The target is the chemotaxis protein CheX from Eubacteriales.

Target sequence: MNVEVINPFIQGTKQVLKTVCNVDSKMGKVFVKNKPFDDKLNITIGIFGDIKGKVNYSFDLSVALFIASKMMFMEVTTLDDISKSAICELSNMISGAIATVFSNNDKFVDITPPVFEENFNSCDVEKFISIPLELEPNKIFEINVWIEG

Starting nanobody, numbered sequentially along the chain: QVQLQESGGGLVQAGGSLRLSCAASGGTSSIYAMGWFRQAPGKEREFVAASNLIVGYTYYADSVRGRFTISRDNAKNTVYLEMNSLKPEDTAVYYCAARLRPVGLLYYREFYLFWGQGTQVTVSS

Predicted complex (target, then binder):
Amino acid sequence: MNVEVINPFIQGTKQVLKTVCNVDSKMGKVFVKNKPFDDKLNITIGIFGDIKGKVNYSFDLSVALFIASKMMFMEVTTLDDISKSAICELSNMISGAIATVFSNNDKFVDITPPVFEENFNSCDVEKFISIPLELEPNKIFEINVWIEG
Amino acid sequence: QVQLQESGGGLVQAGGSLRLSCAASGGTSSIYAMGWFRQAPGKEREFVAASNLIVGYTYYADSVRGRFTISRDNAKNTVYLEMNSLKPEDTAVYYCAARLRPVGLLYYREFYLFWGQGTQVTVSS
Repeated sequence: MNVEVINPFIQGTKQVLKTVCNVDSKMGKVFVKNKPFDDKLNITIGIFGDIKGKVNYSFDLSVALFIASKMMFMEVTTLDDISKSAICELSNMISGAIATVFSNNDKFVDITPPVFEENFNSCDVEKFISIPLELEPNKIFEINVWIEG
Repeated sequence: QVQLQESGGGLVQAGGSLRLSCAASGGTSSIYAMGWFRQAPGKEREFVAASNLIVGYTYYADSVRGRFTISRDNAKNTVYLEMNSLKPEDTAVYYCAARLRPVGLLYYREFYLFWGQGTQVTVSS
């Protein structure tokens, strides 16, 4: 995995987190992960076109509530259908921003509807490139990327 | 207060094209997303397409995906719906709608607080 393939995911995510949640996220070390979803909340989006693969956003409940509170301009203390849909909308914005960064390099991609899963227990791919973003101390928003080919 | 004005409706033959416009005024700096809904006689108002104005992300109903394109002109606070390969089933009043907060997915009708008067699109066979 080279930097050209990873960078759009980082740029798009950081931009949206800043714009929508007013968060200056800090990138941690990029690493490879075999099973990214254990005991985490997950949103998975498929990517197809000039680049084919999957993007998964993985985070603890505290991060989900933090994001939902920022998006809804109120304190969110439980995760319900409305707050889940807000987080799914954030993931759509991130994926759209990533697609725009790819298009600036003449690679055109489209995305599938997001799938929210509280206990992801199956994975049809072996490895993901994992990019942890620290939103605040101990609040990690993890981007997990699998690219075909 | 946000006000929306649609234009561009009319009569067109099946297979034809039409471009709708929606101009927003009044408090437009707070708009999160704008979109299009349509209502055929005797049916509920249904989602057609929307664009997030923060990053330009777009979403389409399955019935129009590949035929309709939503776009925007930021300088004019205007969104457009380019409708191609029109079918008689596309006949409806088309409403522009706007929402101020990212509280749900773009197709959630209940979060669109501001609506235009509607413009009639009629597709003859």

All structures and effects on binding described here come from computational prediction, and none has been measured in a laboratory.

The Gly56Pro mutation, in the binder's CDR2, underperforms the starting design in silico. Gly56 has no stable contact with the target, and the variant cannot be placed with confidence. Proline restricts the backbone, which may not suit the loop in this design. The starting design remains the reference.

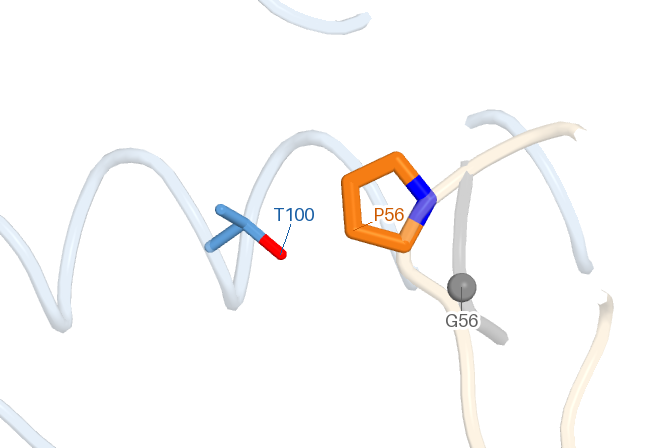
Gly56Pro near target Thr100, with the old side chain in gray, the new one in orange and target residues in blue. Here and below, any dashes link polar atoms that lie close in one sampled model; some don't hold up in repeat predictions, and the text doesn't count them.

Ile54Phe, also in CDR2, is computed to be unfavorable. Ile54 only grazes target Thr19, and phenylalanine leaves the binding geometry uncertain. A rigid ring may be awkward to fit against this helical surface.

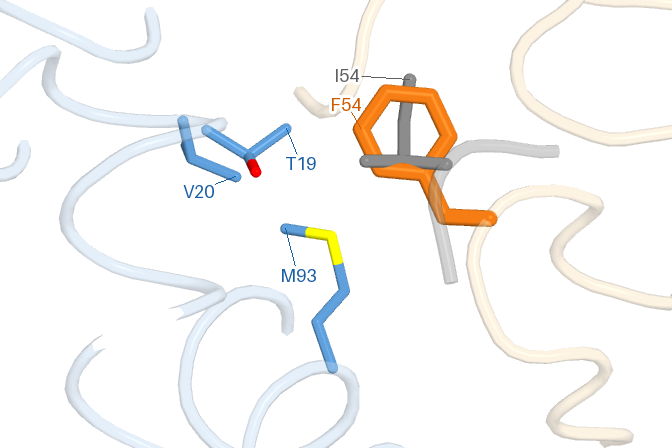
Ile54Phe with target Thr19, Val20 and Met93.

With Asn52Tyr, the modelled interface deteriorates. The binder's Asn52 rests against target Met93, whereas the variant has no reliable placement. Tyrosine could in principle pack well on methionine, so its bulk is a plausible difficulty.

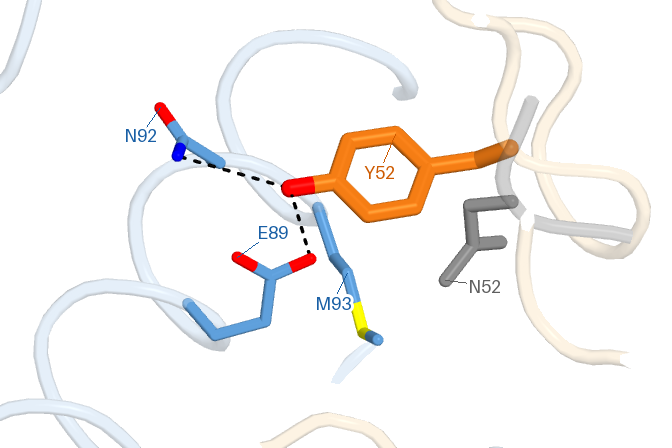
Asn52Tyr with target Glu89, Asn92 and Met93.

Leu106Asn, in CDR3, is predicted to be harmful. Leu106 packs against target Glu89, and the model finds no convincing arrangement with asparagine. Glutamate has a nonpolar stem beneath its charge, which a short polar amide may cover less well than leucine.

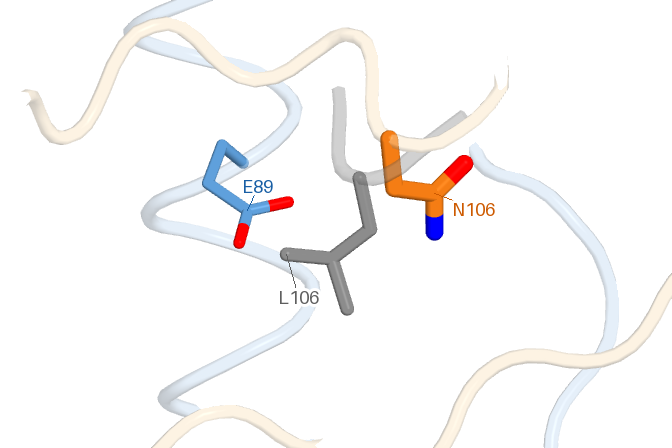
Leu106Asn beside target Glu89, with the variant overlaid on the earlier design's pose.

A variant combining Asn52His, Leu106Ile and Tyr108Arg underperforms in silico. In the reference, these binder positions touch target Met93, Glu89 and Ser85, respectively. The variant docks with too little certainty to trace new contacts, and no single mutation can be blamed.

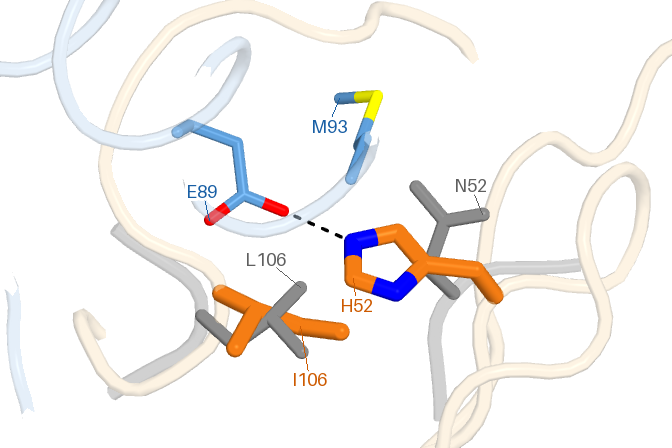
Asn52His and Leu106Ile with target Glu89 and Met93.

Tyr108Leu is computed to be unfavorable. The binder's Tyr108 lies against target Ser85, and with leucine the complex is poorly defined. A smaller aliphatic group may not replace the broad face of the ring. The reference is still the starting design.

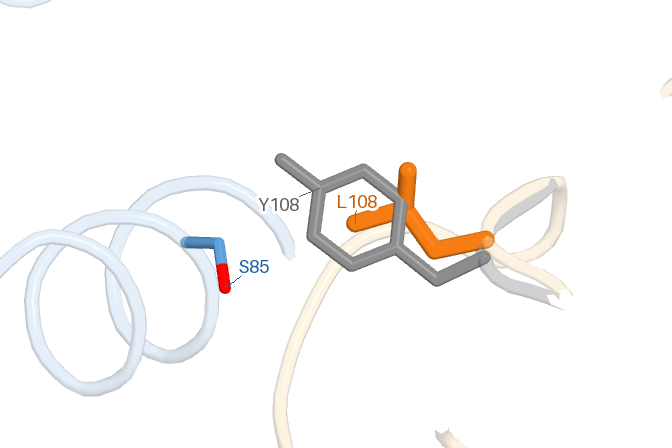
Tyr108Leu beside target Ser85.

With Val55Ile, Arg101Lys and Leu106Ile together, the modelled interface improves greatly. Ile55 keeps valine's contact with target Met93 and also reaches Gly96, where the absence of a side chain leaves the helix open to close packing. Ile106 exchanges leucine's packing on target Glu89 for a backbone hydrogen bond to it. Arg101 only brushed target Phe73, and Lys101 has no lasting partner.

Elsewhere, the binder's Tyr57 stops packing on target Asn92, settles against Gly96 and Ala99, and hydrogen-bonds to Asp110, while the binder's Phe111 leaves target Ile82. This reseating may underlie the gain, but the credit cannot be divided among the mutations. All three carry forward in the new reference.

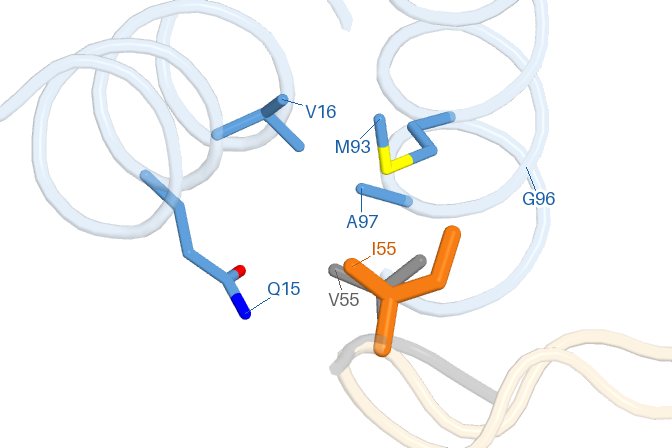
Val55Ile with target Gln15, Val16, Met93, Gly96 and Ala97.

The combination of Tyr32Arg, Tyr57Asn and Pro102Ile is predicted to be very harmful. In the reference, Tyr32 of CDR1 hydrogen-bonds to target Glu89 and packs on Glu89 and Met93. Tyr57 covers target Gly96, Ala99 and Ile111 while bonding to Asp110, and Pro102 of CDR3 touches target Met71. With all three loops altered, no dependable pose emerges, and the individual effects are unresolved.

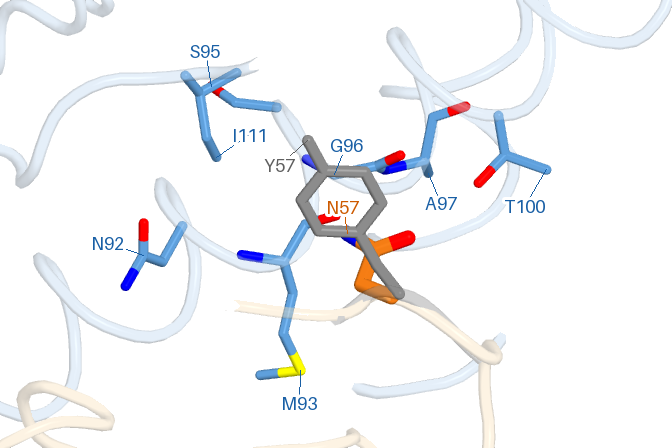
Tyr57Asn, with the variant overlaid on the earlier design's pose, near target Asn92, Met93, Ser95, Gly96, Ala97, Thr100 and Ile111.

Tyr57Met alone underperforms by a wide margin in silico. The variant cannot be positioned reliably. Methionine is hydrophobic, but it has neither a flat ring to lay over target Gly96, Ala99 and Ile111 nor a hydroxyl to offer Asp110. The site appears to need more than nonpolar bulk.

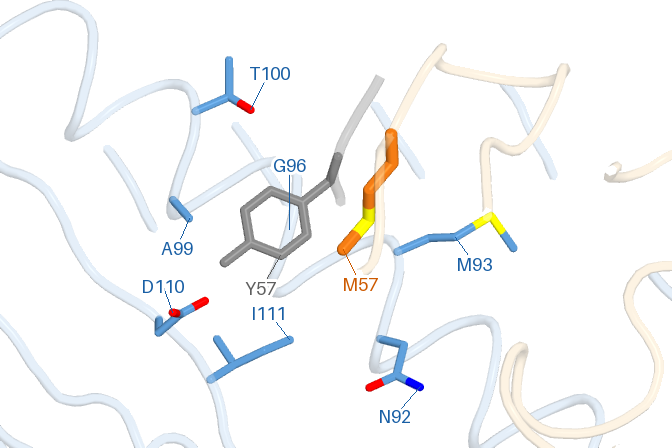
Tyr57Met with target Asn92, Met93, Gly96, Ala99, Thr100, Asp110 and Ile111.

Gly56Pro, now made in the triple-mutant reference, is computed to be favorable. Where glycine had no steady partner, proline packs on target Thr100, and the neighboring binder residue Ile55 gains target Ala97. The same mutation was unfavorable in the starting design, so its value depends on context. One interpretation is that a stiffer loop helps only once CDR2 is suitably seated. Pro56 joins the reference.

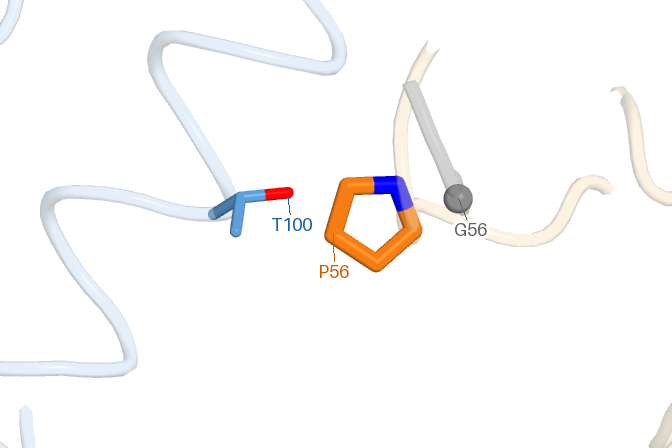
Gly56Pro beside target Thr100.

When Tyr32Arg is made on its own, the modelled interface deteriorates. Tyrosine hydrogen-bonds to target Glu89 and packs on Met93, but arginine holds neither, despite a charge complementary to glutamate. The binder's Arg99 forms a salt bridge with Glu89 instead, and its Asn52 picks up Met93. These substitutes apparently fail to make up for a side chain that serves both partners at once.

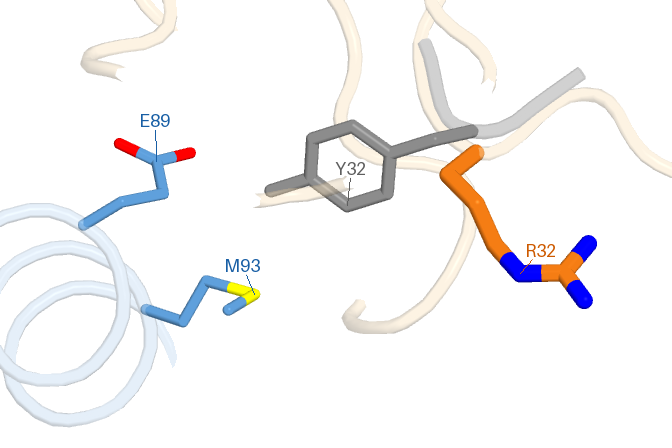
Tyr32Arg with target Glu89 and Met93.

Ile55Trp is computed to be strongly unfavorable. Tryptophan retains target Met93 and Ala97 and extends to Gln15 and Val16, but gives up Gly96. The binder's Pro102 and Tyr107 also gain contacts, with target Met93 and Pro114 respectively. A wider footprint is therefore no guarantee of improvement, and the indole may be too large to nestle against the helix as isoleucine does.

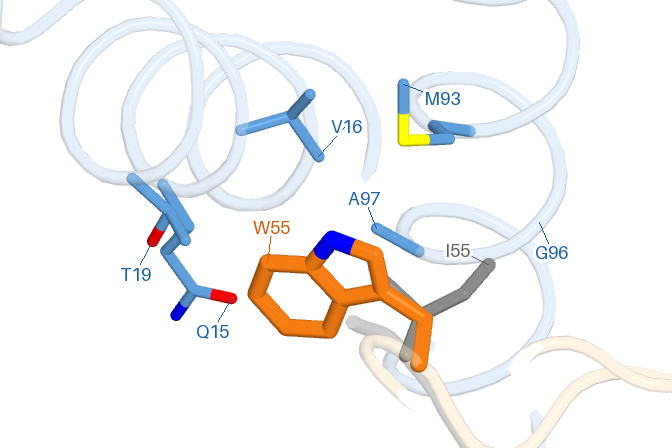
Ile55Trp with target Gln15, Val16, Thr19, Met93, Gly96 and Ala97.

Tyr59Thr, in CDR2, is predicted to be very harmful. Tyr59 packs on target Asn92 and hydrogen-bonds to its backbone, whereas threonine keeps no stable contact, probably because its hydroxyl falls short. The binder's Tyr57 also abandons target Ala99, Asp110 and Ile111 for Glu89 and Asn92, much as in the starting design, and Asn52 touches target Met93. Tyr59 thus seems to help keep Tyr57 in place.

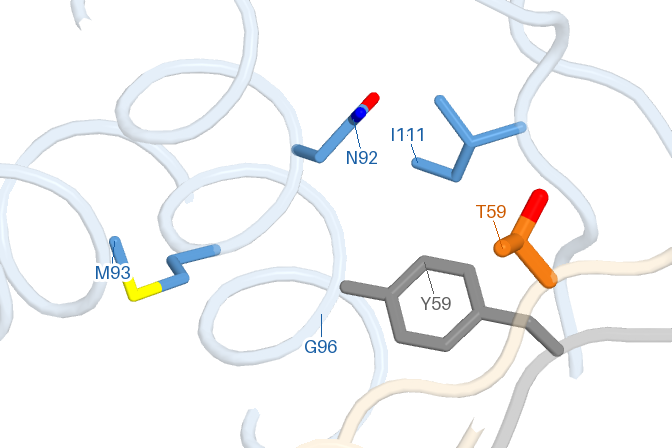
Tyr59Thr with target Asn92, Met93, Gly96 and Ile111.

With Tyr107Glu, in CDR3, the modelled interface deteriorates sharply. Tyr107 hydrogen-bonds to target Asn92 and packs on Asn92 and Pro113, and glutamate preserves none of this. Aromatic rings pair well with proline, while a carboxylate is costly to bury there. Again the binder's Tyr57 retreats from target Ala99, Asp110 and Ile111 to Glu89 and Asn92, suggesting that the tyrosines work as a group.

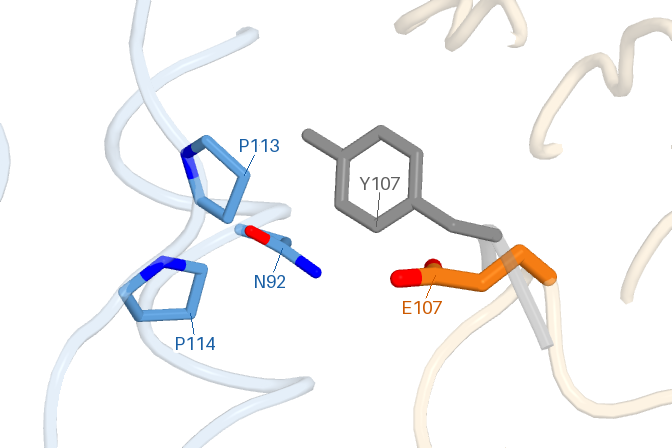
Tyr107Glu with target Asn92, Pro113 and Pro114.

Leu53Ser, in CDR2, outperforms the reference in silico. Neither leucine nor serine makes a persistent contact with the target, so the contacts do not explain the gain. An indirect effect on loop shape is possible. Ser53 is retained in the new reference.

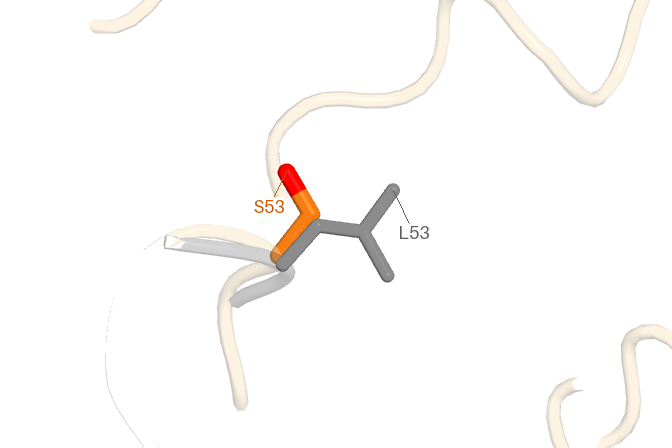
Leu53Ser, with no target residue close enough to be drawn.

A variant carrying Tyr59Asn, Tyr107Arg and Phe111Leu is computed to be highly unfavorable. It removes both binder tyrosines that hydrogen-bond to target Asn92, along with a phenylalanine that only skims target Ser85, and yields no trustworthy pose. The outcome agrees with the single replacements of Tyr59 and Tyr107, although it isolates none of these mutations.

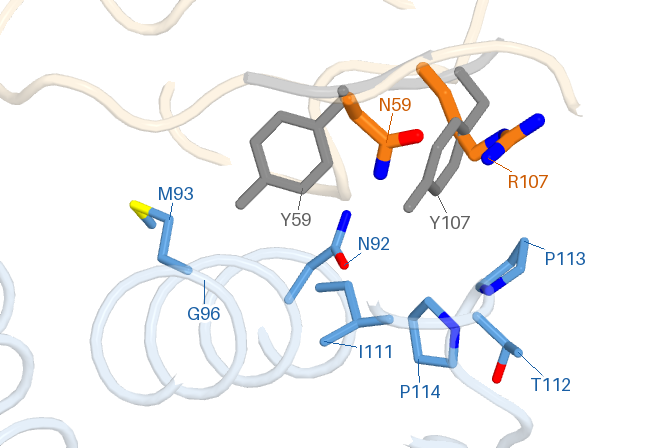
Tyr107Arg and Tyr59Asn, with the variant overlaid on the earlier design's pose, near target Asn92, Met93, Gly96, Ile111, Thr112, Pro113 and Pro114.

Together, Ile54Gly, Tyr57Phe and Tyr107Pro underperform heavily in silico. In the reference, Ile54 packs on target Thr19 and Met93, Tyr57 hydrogen-bonds to target Asp110 and the backbone of Ile111, and Tyr107 spans target Asn92 and Pro113. The mutations remove a side chain, a hydroxyl and an aromatic ring, respectively, and the docking becomes uncertain. The cost of losing the Tyr57 hydroxyl cannot be separated from the rest, and the reference stands.

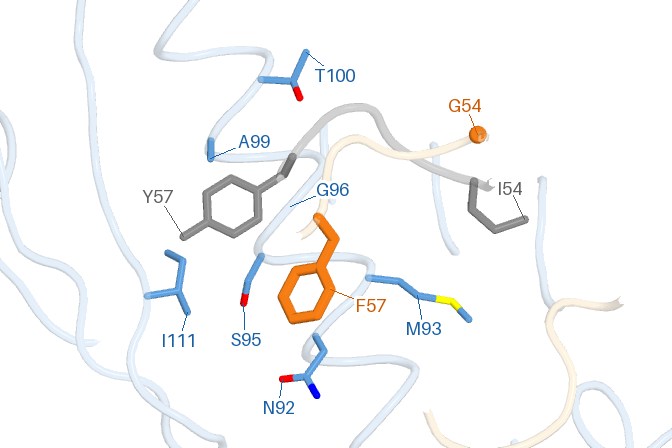
Tyr57Phe and Ile54Gly with target Asn92, Met93, Ser95, Gly96, Ala99, Thr100 and Ile111.

The best design overall carries Leu53Ser, Val55Ile, Gly56Pro, Arg101Lys and Leu106Ile. It far outperforms the starting design in silico, and its interface is predicted with confidence.

Final sequence: QVQLQESGGGLVQAGGSLRLSCAASGGTSSIYAMGWFRQAPGKEREFVAASNSIIPYTYYADSVRGRFTISRDNAKNTVYLEMNSLKPEDTAVYYCAARLKPVGLIYYREFYLFWGQGTQVTVSS

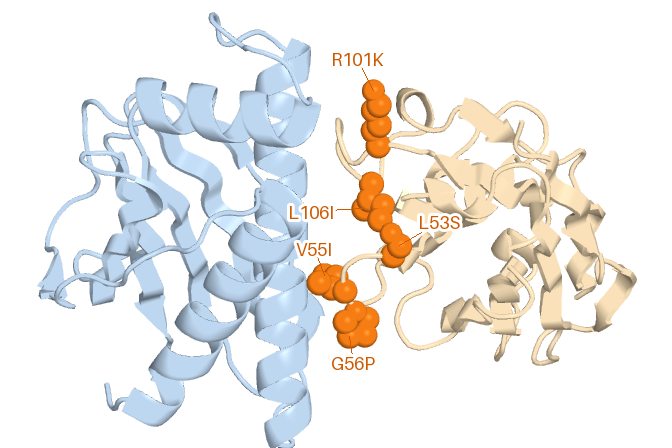
The whole final complex, with the target in pale blue, the binder in pale orange and side chains that differ from the start as orange spheres.

The predictions favor a binder that covers the CheX helix from Glu89 to Thr100 and reaches the neighboring stretch from Asp110 to Pro114. Tyrosines carry much of this interface by combining packing with hydrogen bonds: binder Tyr32 at target Glu89 and Met93, Tyr57 at Gly96, Ala99, Asp110 and Ile111, Tyr59 at Asn92, and Tyr107 at Asn92 and Pro113.

Around target Met93, the models prefer medium-sized aliphatic side chains at binder positions 54 and 55. With the loop so seated, they favor proline at 56 against target Thr100 and serine at the noncontacting position 53. In CDR3, Ile106 bonds to target Glu89 through its backbone, while Pro102, Val103 and Leu105 supply nonpolar packing. Framework Arg65 adds a salt bridge to target Asp110, though no variant tests its importance.

The predictions argue against large aromatics at binder positions 52, 54 and 55, asparagine at 106, leucine at 108, and charged, shorter or purely nonpolar replacements for the four key tyrosines. They favor a close fit that keeps these tyrosines seated together over one that merely touches more of the target.